# Reshaping a nanobody against an Alteromonadales glycosyl transferase

A threonine in a loop, flanked by a leucine and an isoleucine, marks the centre of this site on a glycosyl transferase from Alteromonadales. The binder is a nanobody with three binding loops, CDR1 to CDR3. Every structure and outcome here comes from computational prediction, and none from an experiment.

The target sequence, possibly one domain of the enzyme: MTPVYLINLDRSTDRLAKSKAQLEAHQLHYERIAAVCGQSLCEDVYLKHYCPDLNKARYYYDLTPSQIGCFLSHREAWKHIAEGNADYGIILEDDFLVIGNIQRALASIDTLTIDWDLIKLSAYANRERPIAHSFELNDEFNLVVHKKPMSGGAATAISKRGAQKLYASTAKFGRPCDTEIQHFWEHGISVLSLMPYPFSQDTTCASTITCGKKSKTNRRPLSRIKQQFYQYLRNKNEVSKQLRTLTLQLGTR

The starting nanobody: QVQLQESGGGLVQAGGSLRLSCAASGTTFSRASMGWYRQAPGKEREFVATISRYGRTEYADSVKGRFTISRDNAKNTVYLQMNSLKPEDTAVYYCAVLGLSKDSPAYWGQGTQVTVSS

Co-folded model of the target and the binder:
């Protein structure tokens, strides 16, 4: 049975209840991971993984405590998958919505014969990226490579190998979690999407998306230009490389 | 272009053994996942066994414990060792390159007949 991990803050009992109801309605068994509350991080945990020097070198504003907590929570989920016995696991944030056939999505992933590390099962609707290539998987789902990985982390499938790579390579980090995944070449992972997405993000939770983000971020506009240019150049080449690697696994060359 | 040639089929009595071979050309064999499928008269083609490029195997429940898939990358060959054969194993056996999904193999061989008499 594919392990499903739900990241949820202890105090977010309403979100847990909504998440539980959806998972039960779709016959999904899950294990709760207590989310890391960024505001209550002790300094030794904060400095163990978040690295201000990496942030300065590789990003363009300071991370908020909630961004750091979110990243640490995903790292805990990757650890469970990396150390577990299953071929892959599902990671959900407690603001997910089921919008597709989850059981068929999991069954479709189970048929894959390619090497894969991360398959996105949701994305932010307001930041659609062009598709570089779409591989038909069955009559319901395609496996998609975008020209740039989609943002958002509400639902992902992570292979055991992908979890091992991500957990190791993010022992120190300086970007938000979904931004680090967009720099997939730095972590040695592949990033795909299963489309149409079977999950989305719940937007009916009022105002939580803007909490604390603006008032404590130091912006570095010259670093932003430099980082975005670097990402643009590397992403173009690295997506092409990922597509060539997939094509070789399909047995044609 | 990919070409797959099966061999080793034939007539065998129940309880007997056969070893099928599949020679592949026109593909990067060491990077491909391979499979065996079979089609009995009047039935749809069904999954029998798969082997990943790293040697990880999977079997249909009906053959588990009796059949063994293996590969030899130096010879670009995949094998199916079939033991304890039953009359219901009678079928044309096809070698396949799997591509993306074991449910939709990308390339098929011509097939080899296996007949198990009681």
């Amino acid at each position: 049975m594919t392990p499903v991990y739900l990241i949820n803050l202890d105090r977010s009992t309403d979100r847990l209840a909504k998440s539980k109801a959806q998972l039960e309605a779709h016959q999904l068994h899950y294990e709760r991971i207590a989310a890391v509350c960024g505001q209550s991080l002790c300094e030794d945990v904060y400095l163990k993984h978040y690295c201000p020097d990496l942030n300065k070198a590789r990003y363009y504003y300071d991370l908020t405590p909630s961004q750091i907590g979110c990243f640490l929570s995903h790292r805990e989920a990757w650890k469970h998958i990396a150390e577990g016995n299953a071929d892959y696991g599902i990671i959900l944030e407690d603001d997910f919505l089921v919008i597709g056939n989850i059981q068929r999505a999991l069954a479709s992933i189970d048929t894959l014969t390619i090497d894969w590390d991360l398959i996105k099962l949701s994305a932010y609707a307001n930041r659609e990226r062009p598709i570089a290539h779409s591989f038909e998987l069955n009559d319901e789902f395609n496996l998609v490579v975008h020209k740039k990985p989609m943002s958002g982390g509400a639902a992902t499938a992570i292979s055991k190998r992908g979890a091992q790579k991500l957990y190791a390579s993010t022992a120190k980090f300086g970007r938000p979690c979904d931004t680090e995944i967009q720099h997939f070449w730095e972590h040695g992972i592949s990033v795909l999407s299963l489309m149409p997405y079977p999950f989305s993000q719940d937007t009916t939770c009022a105002s939580t998306i803007t909490c604390g983000k603006k008032s404590k971020t130091n912006r570095r506009p010259l670093s932003r230009i430099k980082q975005q240019f670097y990402q643009y150049l590397r992403n173009k080449n690295e997506v092409s490389k990922q597509l060539r690697t997939l094509t070789l696994q399909l047995g044609t060359r | 272009q990919v070409q797959l040639q099966e061999s080793g089929g034939g007539l065998v009595q129940a309880g007997g053994s056969l070893r099928l071979s599949c020679a592949a050309s026109g593909t990067t064999f060491s990077r491909a996942s391979m499979g065996w499928y079979r089609q009995a008269p009047g039935k749809e083609r069904e999954f029998v066994a798969t082997i990943s490029r790293y040697g990880r195997t999977e079997y249909a429940d009906s053959v588990k414990g009796r059949f063994t898939i293996s590969r030899d990358n130096a010879k670009n060959t995949v094998y199916l060792q079939m033991n304890s054969l039953k009359p219901e194993d009678t079928a044309v056996y096809y070698c396949a390159v799997l591509g993306l999904s074991k449910d939709s193999p990308a390339y098929w061989g011509q097939g080899t007949q296996v007949t198990v008499s009681s």

Numbering is sequential along each chain rather than by an antibody scheme. The central threonine is the target's Thr113, in a loop that also carries Thr111 and Asp115. In the starting model, the nanobody's CDR3 runs along this loop, CDR2 meets Asp115, and CDR1 reaches the target's C-terminal stretch around Leu248. Each step mutates the nanobody and compares the result with the parent sequence, the best design so far.

## 1. p.Ala32Ser and p.Leu100Thr

Together, p.Ala32Ser in CDR1 and p.Leu100Thr in CDR3 are predicted to diminish binding sharply. Ala32 only grazes the target, but Leu100 nestles among its Leu112, Ile114, Phe135, Leu137, Leu143 and Leu250. The variant has no reliable placement. A shorter, polar threonine probably fills this hydrophobic patch poorly, although the serine may also contribute. The parent sequence stays.

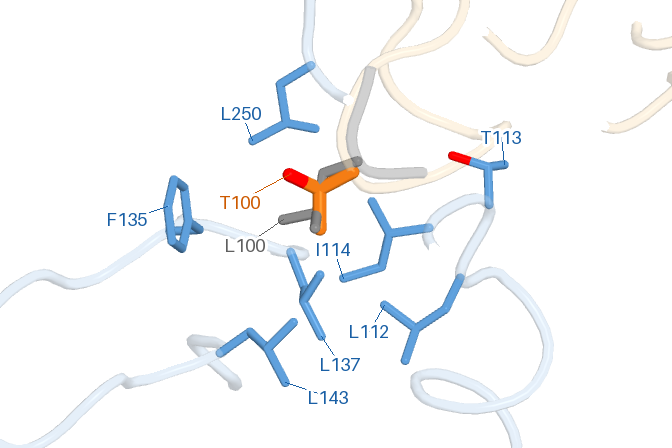
Close-up of p.Leu100Thr with target Leu112, Ile114, Phe135 and Leu137, showing the old side chain in gray, the new one in orange and target residues in blue. Here and below, any dashes link polar atoms that lie close in one sampled model; some don't hold up in repeat predictions, and the text doesn't count them.

## 2. p.Gly99Glu and p.Ser104Thr

Predicted binding diminishes with p.Gly99Glu and p.Ser104Thr, both in CDR3. The backbone of Gly99 hydrogen-bonds to target Thr113, while Ser104 brushes target Leu137. The model cannot place the variant with confidence. Glycine has no side chain, so a glutamate may crowd this close approach, but the mutations are not tested separately. Both are dropped.

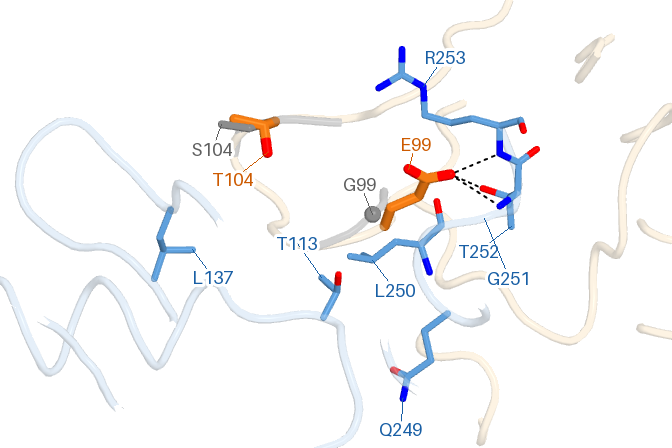
The mutations p.Gly99Glu and p.Ser104Thr, with target Thr113, Leu137 and Gln249 through Arg253.

## 3. p.Gly26Asn and p.Leu98Ile

Combining p.Gly26Asn in CDR1 with p.Leu98Ile in CDR3 is predicted to diminish binding greatly. Gly26 has no stable target contact, and Leu98 rests against target Thr113. No dependable complex emerges. Isoleucine branches closer to the backbone than leucine and may fit badly, or CDR1 may need its flexible glycine. The parent sequence is retained.

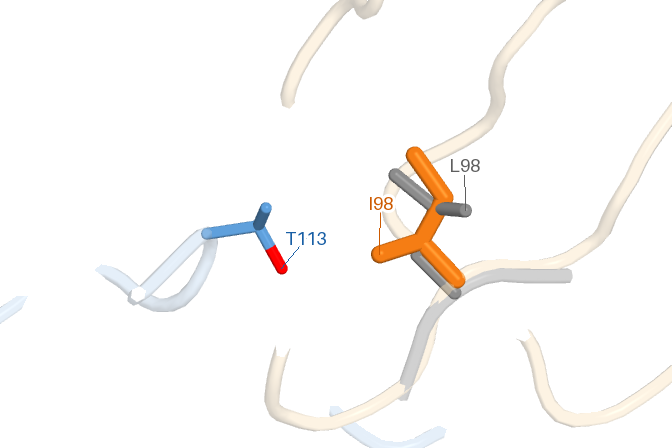
The p.Leu98Ile mutation beside target Thr113.

## 4. p.Leu98Tyr and p.Ala106Val

The CDR3 pair p.Leu98Tyr and p.Ala106Val is predicted to diminish binding severely. Both add bulk, one where Leu98 meets target Thr113 and the other where Ala106 skims target Leu250. Crowding is a plausible cause, though the variant's position is too uncertain to show it. Neither is kept.

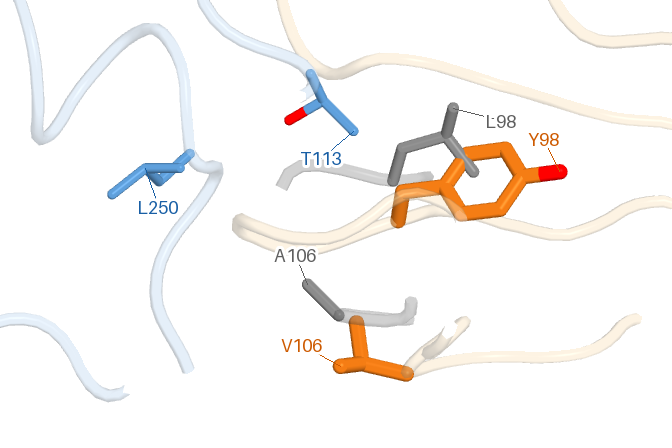
The mutations p.Leu98Tyr and p.Ala106Val, with target Thr113 and Leu250.

## 5. p.Ser52Thr and p.Leu98Ala

Introducing p.Ser52Thr in CDR2 and p.Leu98Ala in CDR3 is predicted to boost binding. Ser52 has no lasting contact, whereas Thr52 leans on target Ile114 and Asp115 and hydrogen-bonds to the latter. Ala98 still touches target Thr113.

The nanobody's Ser33 gains a backbone hydrogen bond with target Gln249, its Thr50 reaches target Thr113, and its Arg56 bonds to the backbone of target Ile114. Salt bridges from its Arg53 and Arg56 to target Asp115 and Asp87, respectively, disappear. A smaller residue at 98 may let the nanobody settle closer while threonine's extra methyl adds contact, but the credit is shared. This becomes the parent sequence.

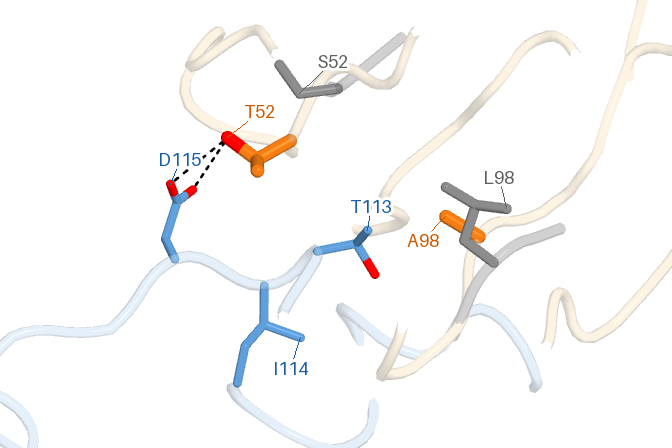
The mutations p.Ser52Thr and p.Leu98Ala, with target Thr113, Ile114 and Asp115.

## 6. p.Asp103Glu

With p.Asp103Glu in CDR3, predicted binding is essentially unchanged. Both acidic side chains lie against target Thr111, and the extra length finds no new partner. The parent sequence keeps Asp103.

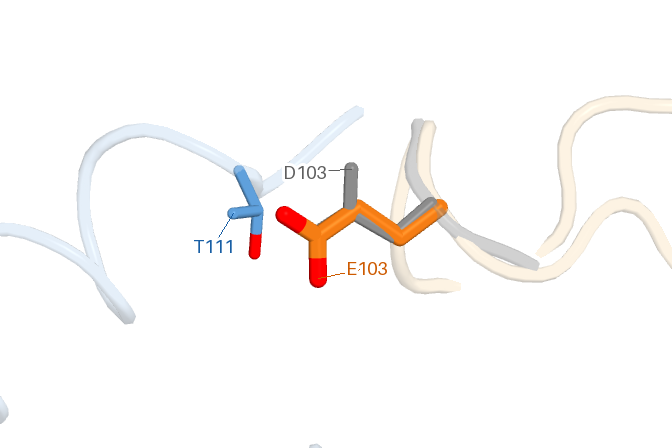
The p.Asp103Glu mutation beside target Thr111.

## 7. p.Thr52Glu and p.Ser101His

Binding is predicted to diminish steeply with p.Thr52Glu in CDR2 and p.Ser101His in CDR3. Thr52 hydrogen-bonds to target Asp115, and Ser101 to target Thr111 and Thr113. The variant cannot be positioned reliably. Glutamate would bring negative charge up to Asp115, and histidine may be too large for the serine's place. Both are discarded.

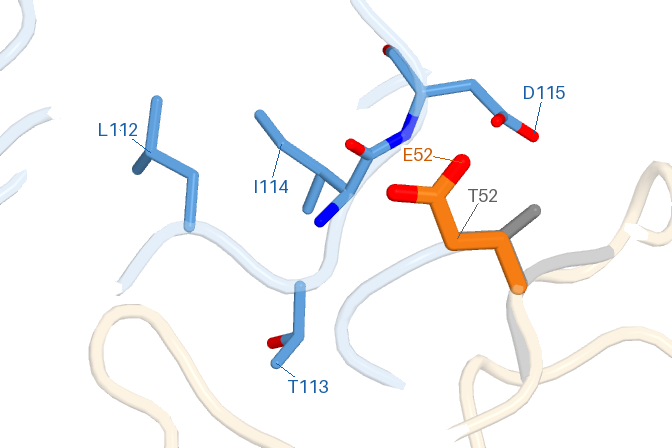
The p.Thr52Glu mutation with target Leu112 through Asp115, the variant overlaid on the earlier design's pose.

## 8. p.Arg31Glu and p.Lys102Arg

Pairing p.Arg31Glu in CDR1 with p.Lys102Arg in CDR3 is predicted to boost binding. Glu31 touches target Leu248 just as arginine does. Arg102 preserves lysine's contact and backbone hydrogen bond with target Thr111, and adds a hydrogen bond to the backbone of target Asp110. Arginine's broad, donor-rich tip may explain the gain, though the charge reversal at 31 could matter too. The nanobody's Glu58 now sits near the like-charged target Asp87. Both mutations join the parent sequence.

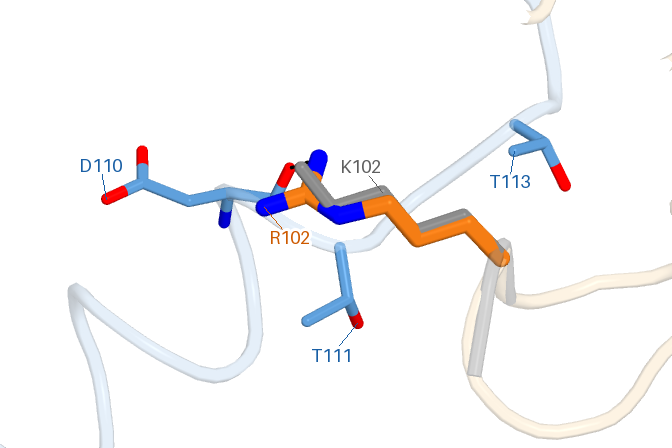
The p.Lys102Arg mutation with target Asp110, Thr111 and Thr113.

## 9. p.Val97Pro

At the base of CDR3, p.Val97Pro is predicted to diminish binding. Valine lightly touches target Leu250 and Gly251. Proline sits more firmly against Gly251, but the nanobody's Asp103 loses contact with target Thr111. Proline constrains the backbone and removes its amide hydrogen, which may distort the loop farther along. Val97 stays.

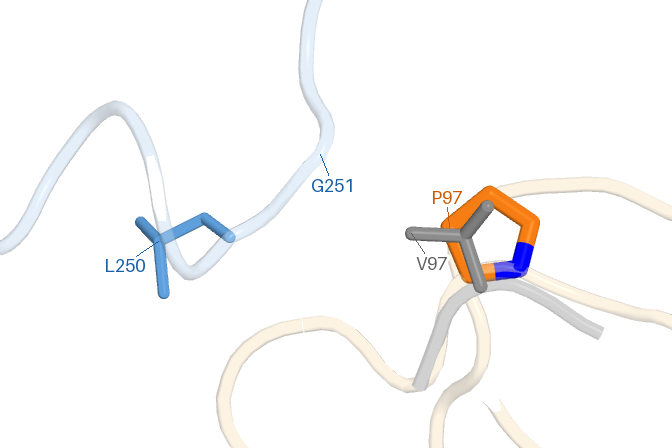
The p.Val97Pro mutation with target Leu250 and Gly251.

## 10. p.Ser33Asn and p.Arg56Leu

Predicted binding diminishes greatly with p.Ser33Asn in CDR1 and p.Arg56Leu in CDR2. Asn33 still hydrogen-bonds to target Thr113 and Gln249, but loses serine's snug fit against Thr113 and its backbone pairing with Gln249. Leu56 has no stable contact, forfeiting arginine's salt bridge to target Asp115 and its bonds to the backbone of target Leu112 and Ile114.

The nanobody's Thr50 and Thr52 also lose contacts, while its Ser101 gains some with target Thr111. Losing the arginine's polar network probably accounts for part of the decline. The parent sequence stands.

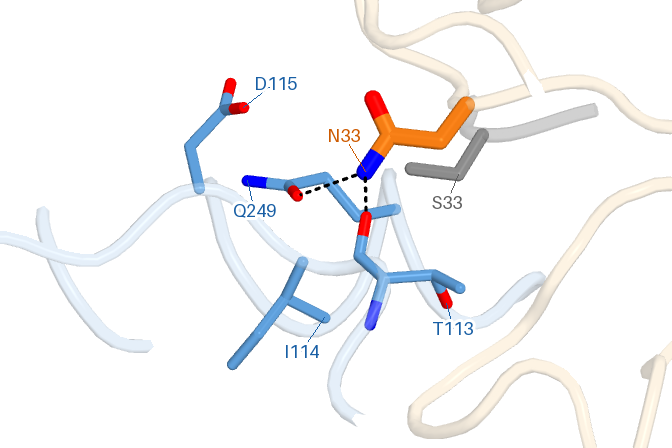
The p.Ser33Asn mutation with target Thr113, Ile114, Asp115 and Gln249.

## 11. p.Tyr107Thr

At the end of CDR3, p.Tyr107Thr makes no appreciable difference to predicted binding. Tyrosine rests on target Thr252, and the smaller threonine makes no stable contact. This peripheral interaction apparently contributes little. The parent sequence keeps Tyr107.

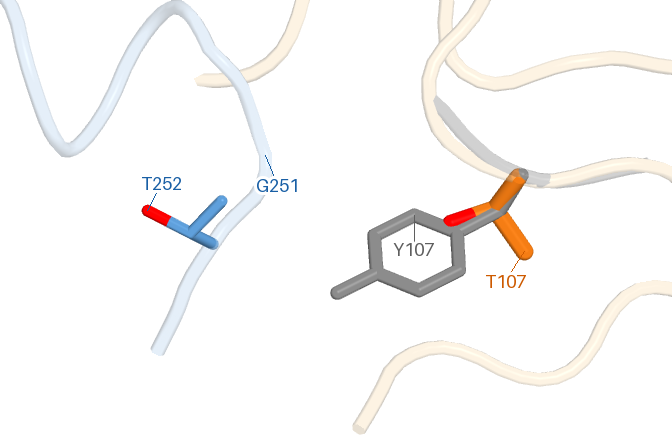
The p.Tyr107Thr mutation with target Gly251 and Thr252.

## 12. p.Glu31Ile and p.Tyr54Gly

The combination of p.Glu31Ile in CDR1 and p.Tyr54Gly in CDR2 leaves predicted binding about level. Ile31 keeps the contact with target Leu248 and adds Gln249. Gly54 retains the backbone hydrogen bond to target Asp115 but loses the ring's contact with Asp115 and Arg161, and the nanobody's Arg56 loses its salt bridge. Either these contacts matter little or gains and losses cancel. Neither mutation is adopted.

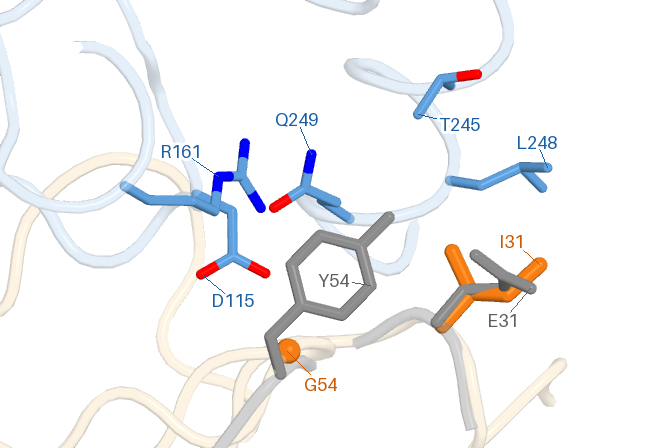
The mutations p.Glu31Ile and p.Tyr54Gly, with target Asp115, Arg161, Leu248 and Gln249.

## 13. p.Gly99Trp and p.Asp103Ser

In CDR3, p.Gly99Trp with p.Asp103Ser is predicted to diminish binding drastically. Gly99 bonds through its backbone to target Thr113, and Asp103 touches target Thr111. The model finds no convincing arrangement for the variant. Alongside step 2, this suggests little room for a large side chain at 99, though each test includes another mutation. The parent sequence is unchanged.

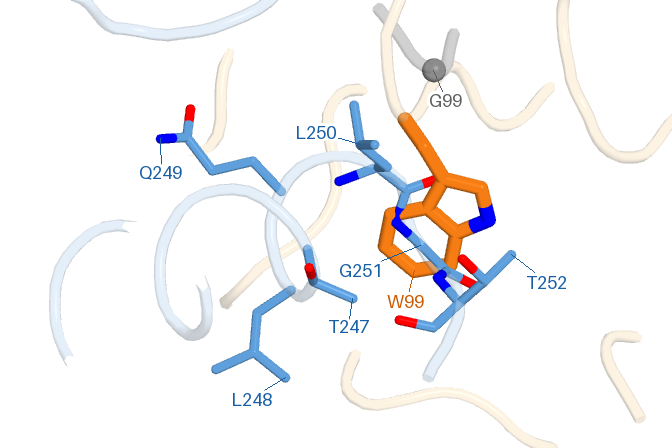
The p.Gly99Trp mutation with target Thr247 through Thr252, the variant overlaid on the earlier design's pose.

## 14. p.Ser33Leu and p.Tyr107Gln

A large drop in predicted binding follows p.Ser33Leu in CDR1 and p.Tyr107Gln in CDR3. Leu33 touches target Thr113, Ile114 and Gln249 but cannot make serine's hydrogen bond to the Thr113 backbone. Gln107 loses contact with target Thr252, and the nanobody's Thr50 and Tyr54 shed contacts too.

Since losing Thr252 costs little in step 11, leucine is the likelier cause. Asparagine keeps the hydrogen bond in step 10 and that variant also fares poorly, so size may matter here. Both mutations are dropped.

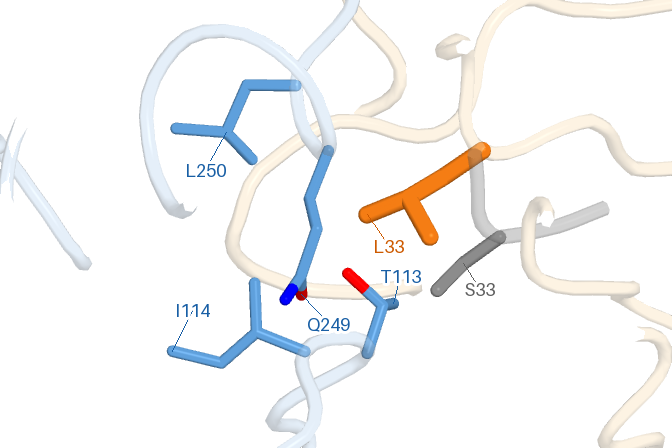
The p.Ser33Leu mutation with target Thr113, Ile114, Gln249 and Leu250.

## 15. p.Glu31Asp

Predicted binding holds steady with p.Glu31Asp in CDR1. The shorter aspartate still reaches target Leu248, as every residue tried here does, suggesting an undemanding contact. Glu31 remains.

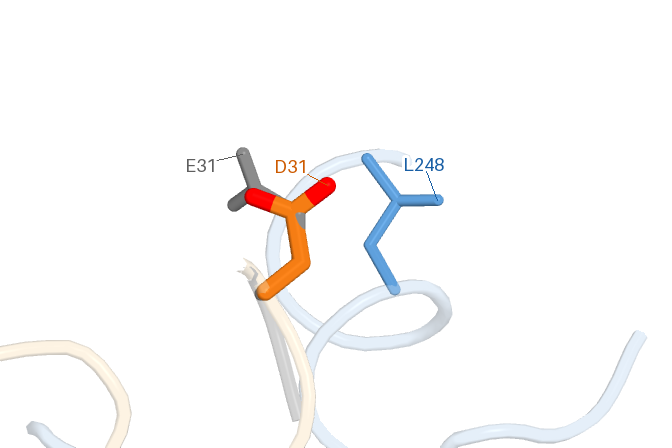
The p.Glu31Asp mutation beside target Leu248.

## 16. p.Glu58Asn

In CDR2, p.Glu58Asn is predicted to boost binding. Glutamate lies near target Asp87, negative against negative, whereas neutral asparagine merely brushes target Asp110. The nanobody's Thr52 also regains contact with target Ile114. With so little new contact from asparagine itself, relief of repulsion is the likely reason. The mutation enters the parent sequence.

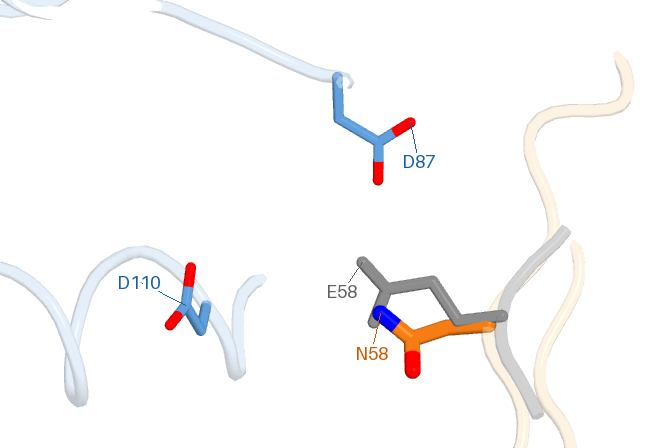
The p.Glu58Asn mutation with target Asp87 and Asp110.

## 17. p.Thr52His and p.Ala98Tyr

Together, p.Thr52His in CDR2 and p.Ala98Tyr in CDR3 are predicted to diminish binding strongly. His52 keeps the hydrogen bond to target Asp115 but loses threonine's close fit against Ile114 and Asp115. Tyr98 still touches target Thr113.

The salt bridges lost in step 5 return, while the nanobody's Glu31, Ser33 and Thr50 lose contacts with target Leu248, Gln249 and Thr113, respectively. The larger rings seem to push the nanobody back toward its starting arrangement. The parent sequence stays.

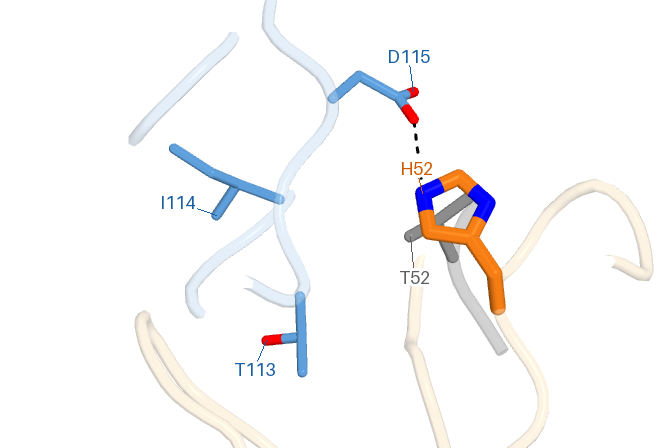
The p.Thr52His mutation with target Thr113, Ile114 and Asp115.

## The resulting design

The best design comes from step 16 and carries p.Arg31Glu, p.Ser52Thr, p.Glu58Asn, p.Leu98Ala and p.Lys102Arg. It is predicted to bind far better than the start, and its interface is modelled with confidence.

Its sequence: QVQLQESGGGLVQAGGSLRLSCAASGTTFSEASMGWYRQAPGKEREFVATITRYGRTNYADSVKGRFTISRDNAKNTVYLQMNSLKPEDTAVYYCAVAGLSRDSPAYWGQGTQVTVSS

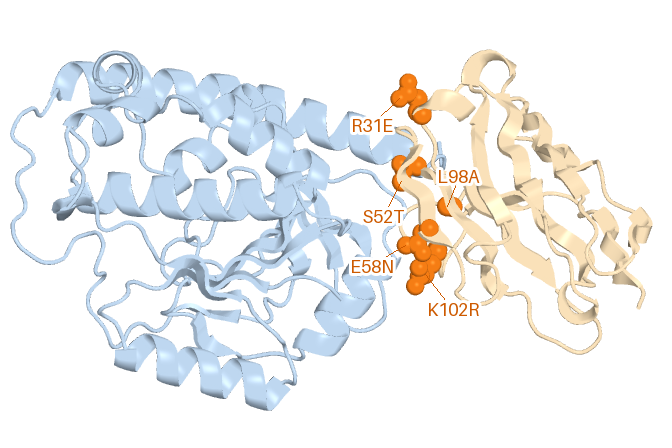
The whole final complex, with the target in pale blue, the nanobody in pale orange and side chains that differ from the start as orange spheres.

## What this target wants

The predictions favor a close fit along the target's loop from Thr111 to Asp115. Nanobody residues 99 to 102 hydrogen-bond to it through their backbone, while Leu100 fills the hydrophobic patch around target Leu112, Ile114, Phe135, Leu137 and Leu250. Around that anchor, the favored nanobody side chains are small: Ser33, Ala98, Gly99 and Ser101.

Near target Asp115, the models favor compact Thr52 and positively charged Arg56, both hydrogen-bond donors. They prefer a neutral residue at nanobody position 58, near target Asp87. Arginine at 102 may help, although its bond to target Asp110 does not persist in the final model. Nanobody positions 31, 103 and 107 tolerate some change.

The predictions argue against bulk at nanobody positions 33, 52, 98 and 99, a small polar residue at 100, proline at 97, and acidic side chains facing the target's aspartates. Much of this rests on paired mutations, so the evidence is most direct for keeping proline out of 97 and negative charge out of 58.